# A minibinder for a RelE/ParE family toxin

The target is a type II toxin-antitoxin system RelE/ParE family toxin from a Gemmatimonadota bacterium.

Target sequence: MWKFYTILLLQVIHRLGNLFEGLSQSLQEDFLLALDRLSQGETLGMPLSKPLFNIALGLHELRFKERRSIYRVFYFIKRGDAIYLVHAAQKKTETIPDKDRRLILRRLKEI

Starting binder: DRNAEAKRAFAAWVDAFLDGPDQRRLARRLLRSAGESAGLEEMSLEELRRRVRPRLRAMLAKVQVPADFDLDQ

The predicted pose of the binder on its target:
């Protein structure tokens, strides 16, 4: 059995740094600001946030561009204001690999 | 108690963050995003910390991350 749990802001920043090798403090700040806006009930739009209806209703990706890379954080907002960060990846293409799609769907099933 | 440890670690992180080299810039960005624009450039560091702490706490309380997040790349 797998569970979500509340995470400290430091752990989120640290995990993003570990996942995105050399993630700048500027991108970490952009991510914090996006989370803050989502936590206040704001709906984020393109180019920052893109709905992923082809994977699941209510699934979105935050998109942060730095140099030639796009960093993607996949999130889902359940009624009741919880923000589930279900996956993060650095991508150079628009397609989402099948393994990432399966991981996202598995984590969404546990929500 | 994991929840109590998490709260202590968060409080320590906020204090350390607000002592970091970019503390004023991030605090102002957060407050500006919240619609608080008046006097941000003139606020003392103590006032910025006082306003930012409850906001970060409220935000963090809404975020959920799976326990195996780093292992699934």
């Amino acid at each position: 059995m797998w569970k979500f749990y509340t995470i400290l802001l430091l752990q989120v920043i640290h995990r993003l740094g570990n996942l995105f090798e050399g993630l700048s403090q500027s991108l970490q700040e952009d991510f914090l600001l996006a989370l803050d806006r989502l936590s206040q009930g704001e709906t984020l739009g393109m180019p920052l946030s893109k709905p992923l209806f082809n994977i699941a209703l209510g699934l979105h990706e935050l998109r942060f561009k730095e140099r030639r890379s796009i960093y993607r954080v996949f999130y889902f907002i359940k009624r009741g204001d919880a923000i589930y960060l279900v996956h993060a990846a650095q991508k150079k293409t628009e397609t989402i690999p099948d393994k990432d799609r399966r991981l996202i769907l598995r984590r969404l099933k546990e929500i | 108690d994991r929840n109590a440890e998490a709260k202590r670690a968060f409080a320590a992180w906020v204090d350390a963050f607000l002592d970091g080299p970019d503390q004023r810039r991030l605090a102002r960005r957060l407050l500006r995003s919240a619609g608080e624009s008046a006097g941000l450039e003139e606020m003392s560091l103590e006032e910025l910390r006082r306003r930012v702490r409850p906001r970060l706490r409220a935000m963090l309380a809404k975020v959920q991350v799976p326990a195996d997040f780093d292992l699934d790349q």

All structures here are predicted, and the effect of each change is inferred from those models rather than measured.

## Round 1

A9K+F69Y+Q73T is disfavored by the calculation. Binder Phe69, in the tail, rests against target Leu85, His87 and Ala88; the more polar tyrosine lies against target Arg107 instead. The pose shifts, and binder Asp68 loses its backbone hydrogen bond to that arginine. Position 9 makes no steady contact and position 73 only glancing ones, so the tyrosine is a plausible but unproven cause.

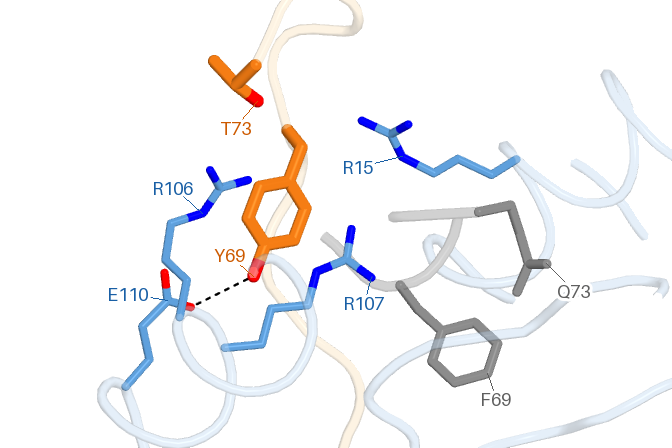
F69Y+Q73T near target Arg15, Arg106, Arg107 and Glu110, with the old binder laid onto the new pose (old side chains gray, new orange, target residues blue). The close-ups each come from a single predicted structure, whose polar contacts are dashed; the text follows the consensus of the predictions, so the two can differ.

## Round 2

D22F leaves the calculation indifferent, so the starting design remains the incumbent. In this binder loop, phenylalanine meets target Gln25 just as aspartate does. Binder Phe10 also gains contact with target Thr6 and Leu10, without evident benefit.

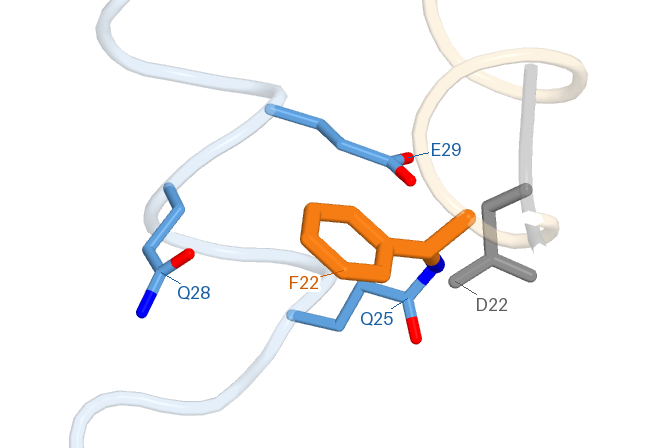
D22F beside target Gln25, Gln28 and Glu29.

## Round 3

R2K+K62N+P66E is strongly disfavored. The variant cannot be placed reliably, so only the old contacts offer clues. Binder Arg2 merely grazes target Tyr5, but Lys62 hydrogen-bonds to the backbone of target Ser39, and Pro66 lies against target Trp2 and Arg107. Shortening the lysine or putting a charge in the binder's strand could each be costly.

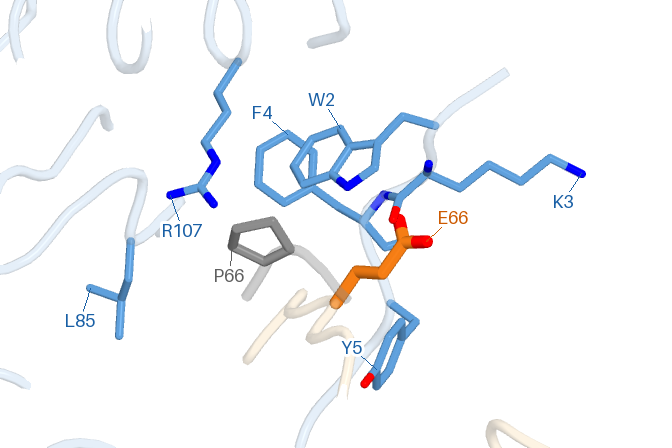
P66E laid onto the earlier design's pose, near target Trp2, Phe4, Tyr5 and Arg107.

## Round 4

R29K is neither favored nor disfavored, and is set aside. From the binder's second helix, arginine forms salt bridges with target Glu29 and Asp30 and touches Leu33. Lysine keeps only the Glu29 bridge, suggesting that the wider reach of arginine is dispensable.

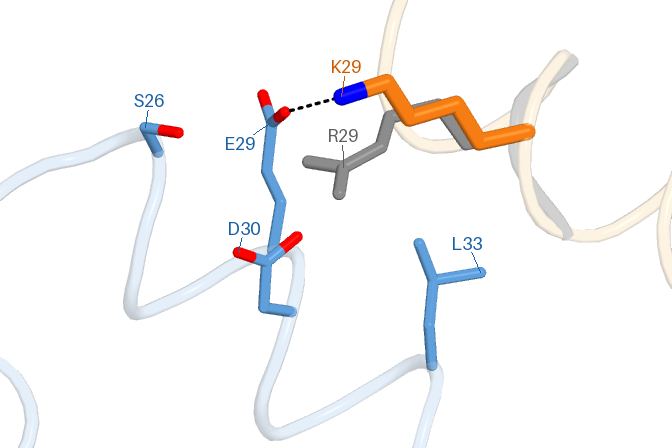
R29K with target Ser26, Glu29, Asp30 and Leu33.

## Round 5

For F10P+L60I, the calculation shows no preference, and the incumbent stays. In the binder's third helix, Ile60 retains leucine's contact with target Leu9 and adds Leu8. Proline usually strains a helix, yet it is tolerated here in the first, where it skims target Leu8 and replaces a phenylalanine with no steady partner.

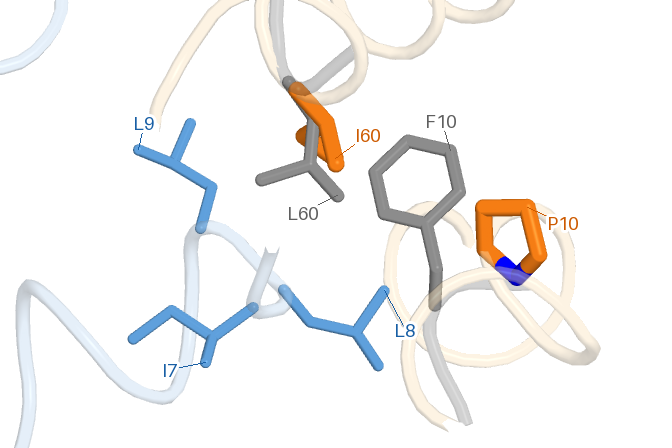
F10P+L60I near target Ile7, Leu8 and Leu9.

## Round 6

D22N makes no appreciable difference. The neutral amide gives up aspartate's contact with target Gln25 and only brushes Glu29. Removing a negative charge near this acidic residue apparently earns nothing.

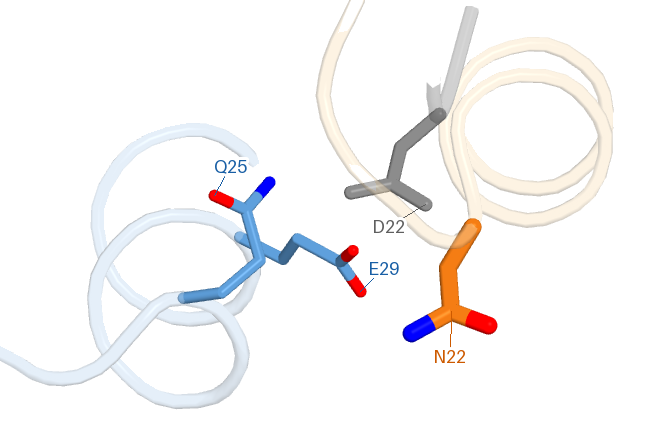
D22N near target Gln25 and Glu29.

## Round 7

The calculation is also neutral on A6L, which is not kept. Alanine in the binder's first helix has no consistent partner, whereas leucine reaches target Ile7, Leu9 and Leu10. The contacts do not explain why this hydrophobic match brings no gain.

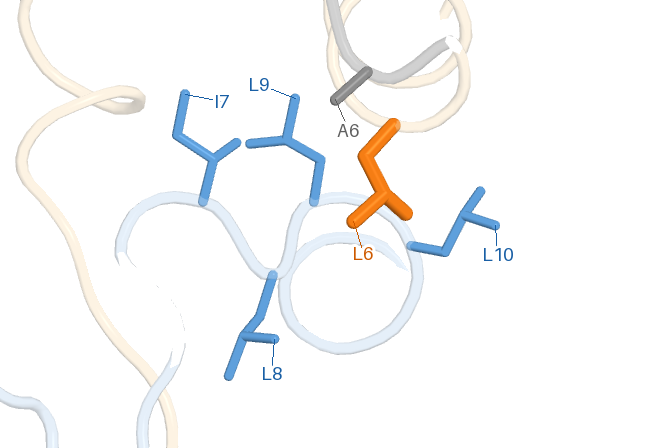
A6L alongside target Ile7, Leu8, Leu9 and Leu10.

## Round 8

L26I+L30I comes out level with the incumbent and is dropped. Both positions lie in the binder's second helix. Ile26 preserves contact with target Glu29, while Ile30 meets target Leu33 and Asp36 more lightly than leucine does. Binder Leu56 and Met59 now reach target Leu32, perhaps compensating.

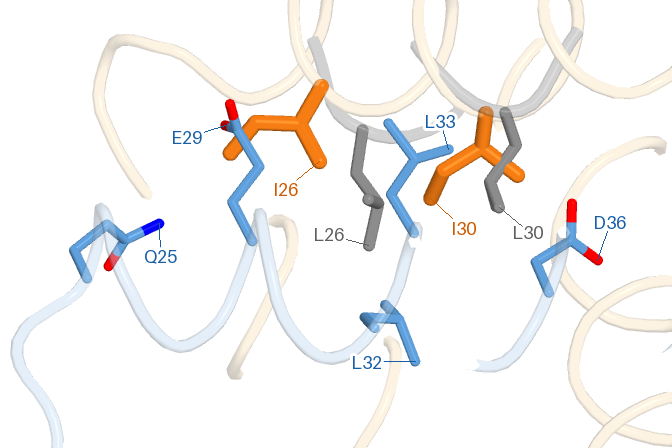
L26I+L30I facing target Glu29, Leu32, Leu33 and Asp36.

## Round 9

R2H+A6L+Q64K draws no preference either way. Binder His2 and Leu6 contribute little contact. In the binder's strand, Lys64 loses glutamine's hydrogen bond to target Thr6 but still lies against Phe4 and Tyr84, and its backbone still pairs with Ile83 and Leu85. That pairing may matter more than the side chain's tip.

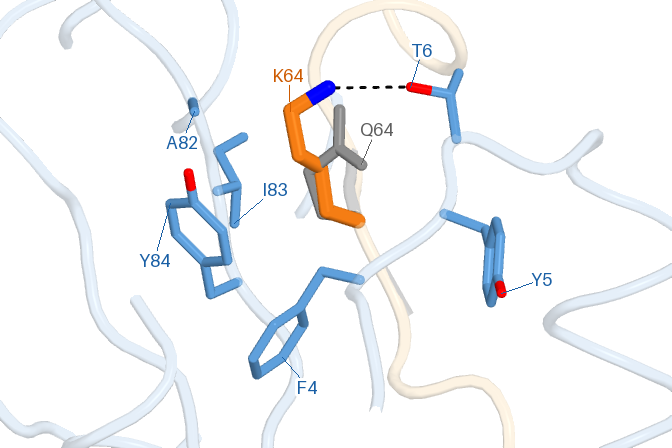
Q64K among target Phe4, Thr6, Ala82, Ile83 and Tyr84.

## Round 10

K62R+Q64Y+A67I is no more favored than the incumbent, which stands. Binder Arg62 trades the hydrogen bond to target Ser39 for a salt bridge with Asp81. Binder Tyr64 loses the bond to target Thr6 but adds contact with Tyr5 and Ala82, and Ile67 forms a backbone bond with target Lys3. The pairing with target Ile83 and Leu85 again survives.

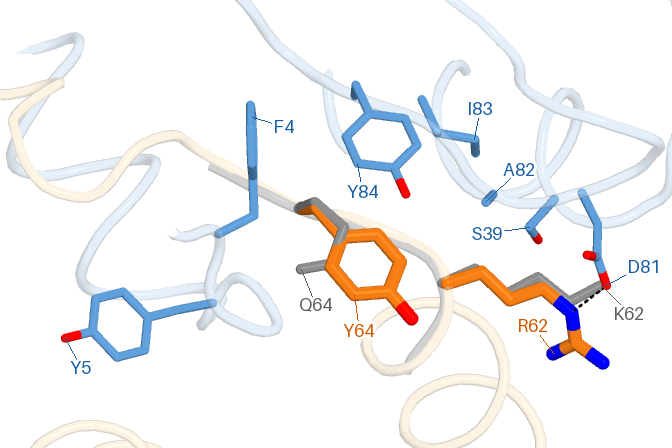
K62R+Q64Y with target Phe4, Tyr5, Ser39, Asp81 and Tyr84.

## Round 11

The calculation disfavors D22K+L30I+K62G. Binder Lys22 and Ile30 make only faint contacts, and the pose moves. At the end of the third helix, Gly62 keeps the backbone bond to target Ile83 but loses lysine's contacts with Ser39 and Asp81. With arginine tolerated and asparagine and glycine both in disfavored variants, position 62 may need a long, basic side chain, though no round isolates it.

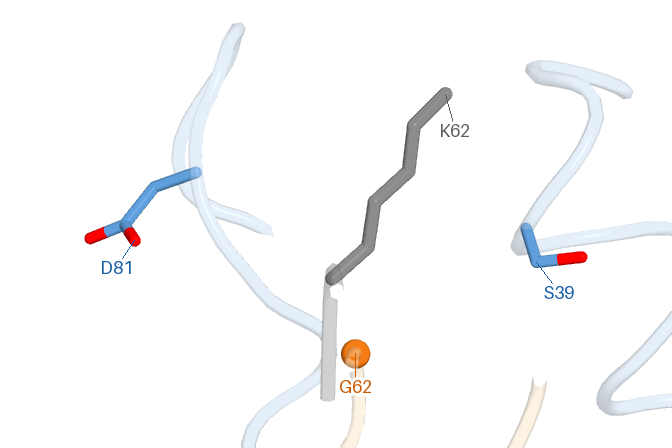
K62G near target Ser39 and Asp81.

## Round 12

R2M+D22S has essentially no effect and is not retained. Near the binder's N-terminus, methionine settles against target Thr6, where arginine only grazes Tyr5. Binder Ser22 leaves target Gln25 and skims Glu29. Position 22 appears undemanding.

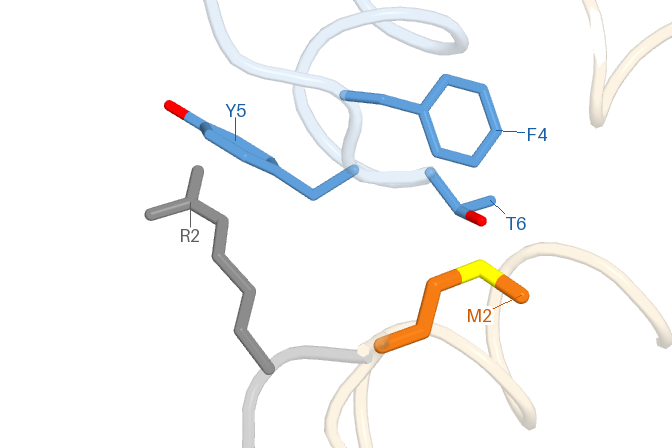
R2M near target Phe4, Tyr5 and Thr6.

## Round 13

F69L is favored by the calculation and becomes the incumbent. The pose shifts, and leucine keeps only target His87 from phenylalanine's partners, releasing Leu85 and Ala88. Lost contacts do not explain a gain, but a smaller, aliphatic residue may let the binder seat differently, a reading consistent with the tyrosine variant of round 1.

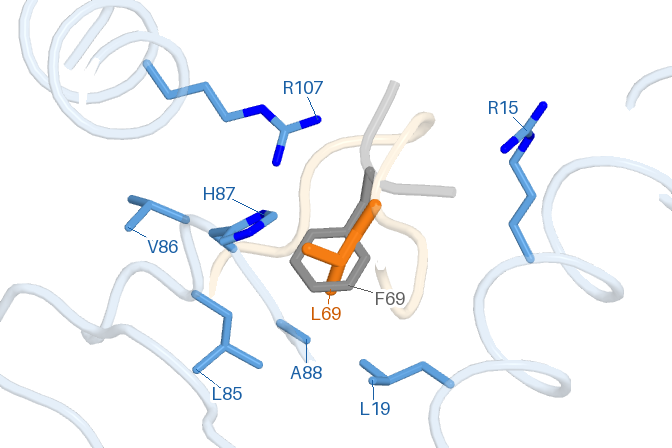
F69L with target Leu85, Val86, His87, Ala88 and Arg107.

## Round 14

L30I+P66L+L71A is favored over that design, and all three changes are carried forward. Binder Pro66 touches target Arg107 but has no amide hydrogen to donate. Leu66 forms a backbone hydrogen bond with target Leu85 and adds nonpolar contact with Val86 and Ile111.

Binder Ile30 loosens its contact with target Leu33 and Asp36, and Ala71 gives up target Ala89 and Gln90. As the pose shifts, binder Phe10 reaches target Phe20 and Phe31, and binder Trp13 meets target Gln28. Better strand pairing is an attractive explanation, but the credit belongs to the set.

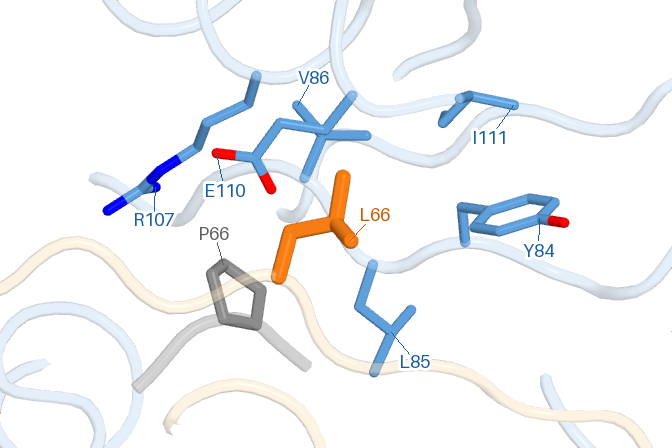
P66L with target Tyr84, Leu85, Val86, Arg107 and Ile111.

## Round 15

I30Q is strongly disfavored, so isoleucine stays. Glutamine engages target Leu33 and Asp36 more fully and even hydrogen-bonds to Asp36. Elsewhere, binder Phe10 loses target Phe20, and binder Gln23 loses a hydrogen bond to target Gln25. Since leucine and isoleucine both serve here, a polar amide may pay too much for shedding water, or may unsettle the binder's own helices.

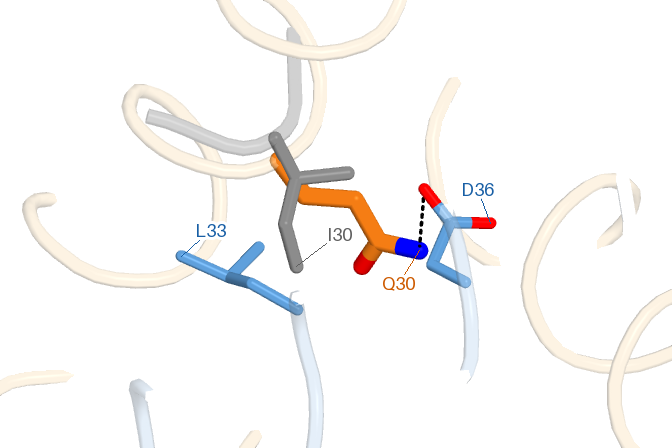
I30Q beside target Leu33 and Asp36.

## Round 16

The calculation favors F17Q+L69I, and both changes are kept. In the incumbent, binder Phe17 of the first helix spans target Trp2, Gln25, Gln28, Glu29 and Leu32; glutamine retains only Leu32. Binder Leu69 by now has no steady partner, whereas Ile69 lies along the target's C-terminal helix, against Leu103, Arg106, Arg107 and Glu110, with a backbone hydrogen bond to Arg107. The long stems of those charged residues can offer a nonpolar surface.

The pose shifts again. Binder Glu5 gains a salt bridge with target Arg15, and binder Trp13 a hydrogen bond with target Gln28, while binder Phe10 leaves target Phe20 and Phe31. The share owed to each change is unknown.

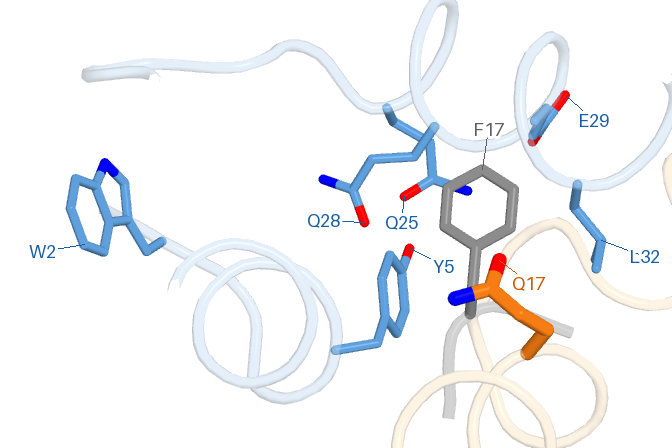
F17Q with target Trp2, Tyr5, Gln25, Gln28, Glu29 and Leu32.

## What the predictions favor

The best design carries F17Q+L30I+P66L+F69I+L71A. It is strongly favored over the start, and its interface is predicted with confidence.

Final binder: DRNAEAKRAFAAWVDAQLDGPDQRRLARRILRSAGESAGLEEMSLEELRRRVRPRLRAMLAKVQVLADIDADQ

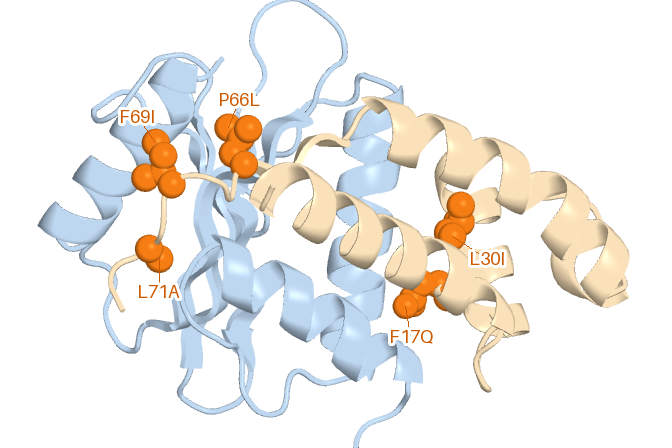
The final complex, with the target pale blue, the binder pale orange and side chains that differ from the start as orange spheres.

The predictions favor a binder whose backbone, from positions 62 to 66, pairs with the target strand at Ile83 and Leu85. Position 64 accepts varied side chains, while 62 seems to prefer lysine or arginine near target Ser39. Leucine at 66 and isoleucine at 69 supply aliphatic contact with the target's C-terminal helix.

In the binder's helices, Trp13 sits among target Tyr5, Leu8, Leu9, Phe31 and Leu32, and Met59 covers target Leu35. Binder Arg25, Arg29 and Arg55 complement the acidic target residues Glu29, Asp30 and Asp36. Of these binder positions only 29 is varied, and lysine suffices there.

The calculation argues most directly against glutamine at binder position 30, where an aliphatic residue is preferred, and against an aromatic ring at 69. Glutamate at 66 and short side chains at 62 are suspect, though seen only in combinations. Extra contacts at positions 2 and 6, or substitutions at 22, bring no predicted gain.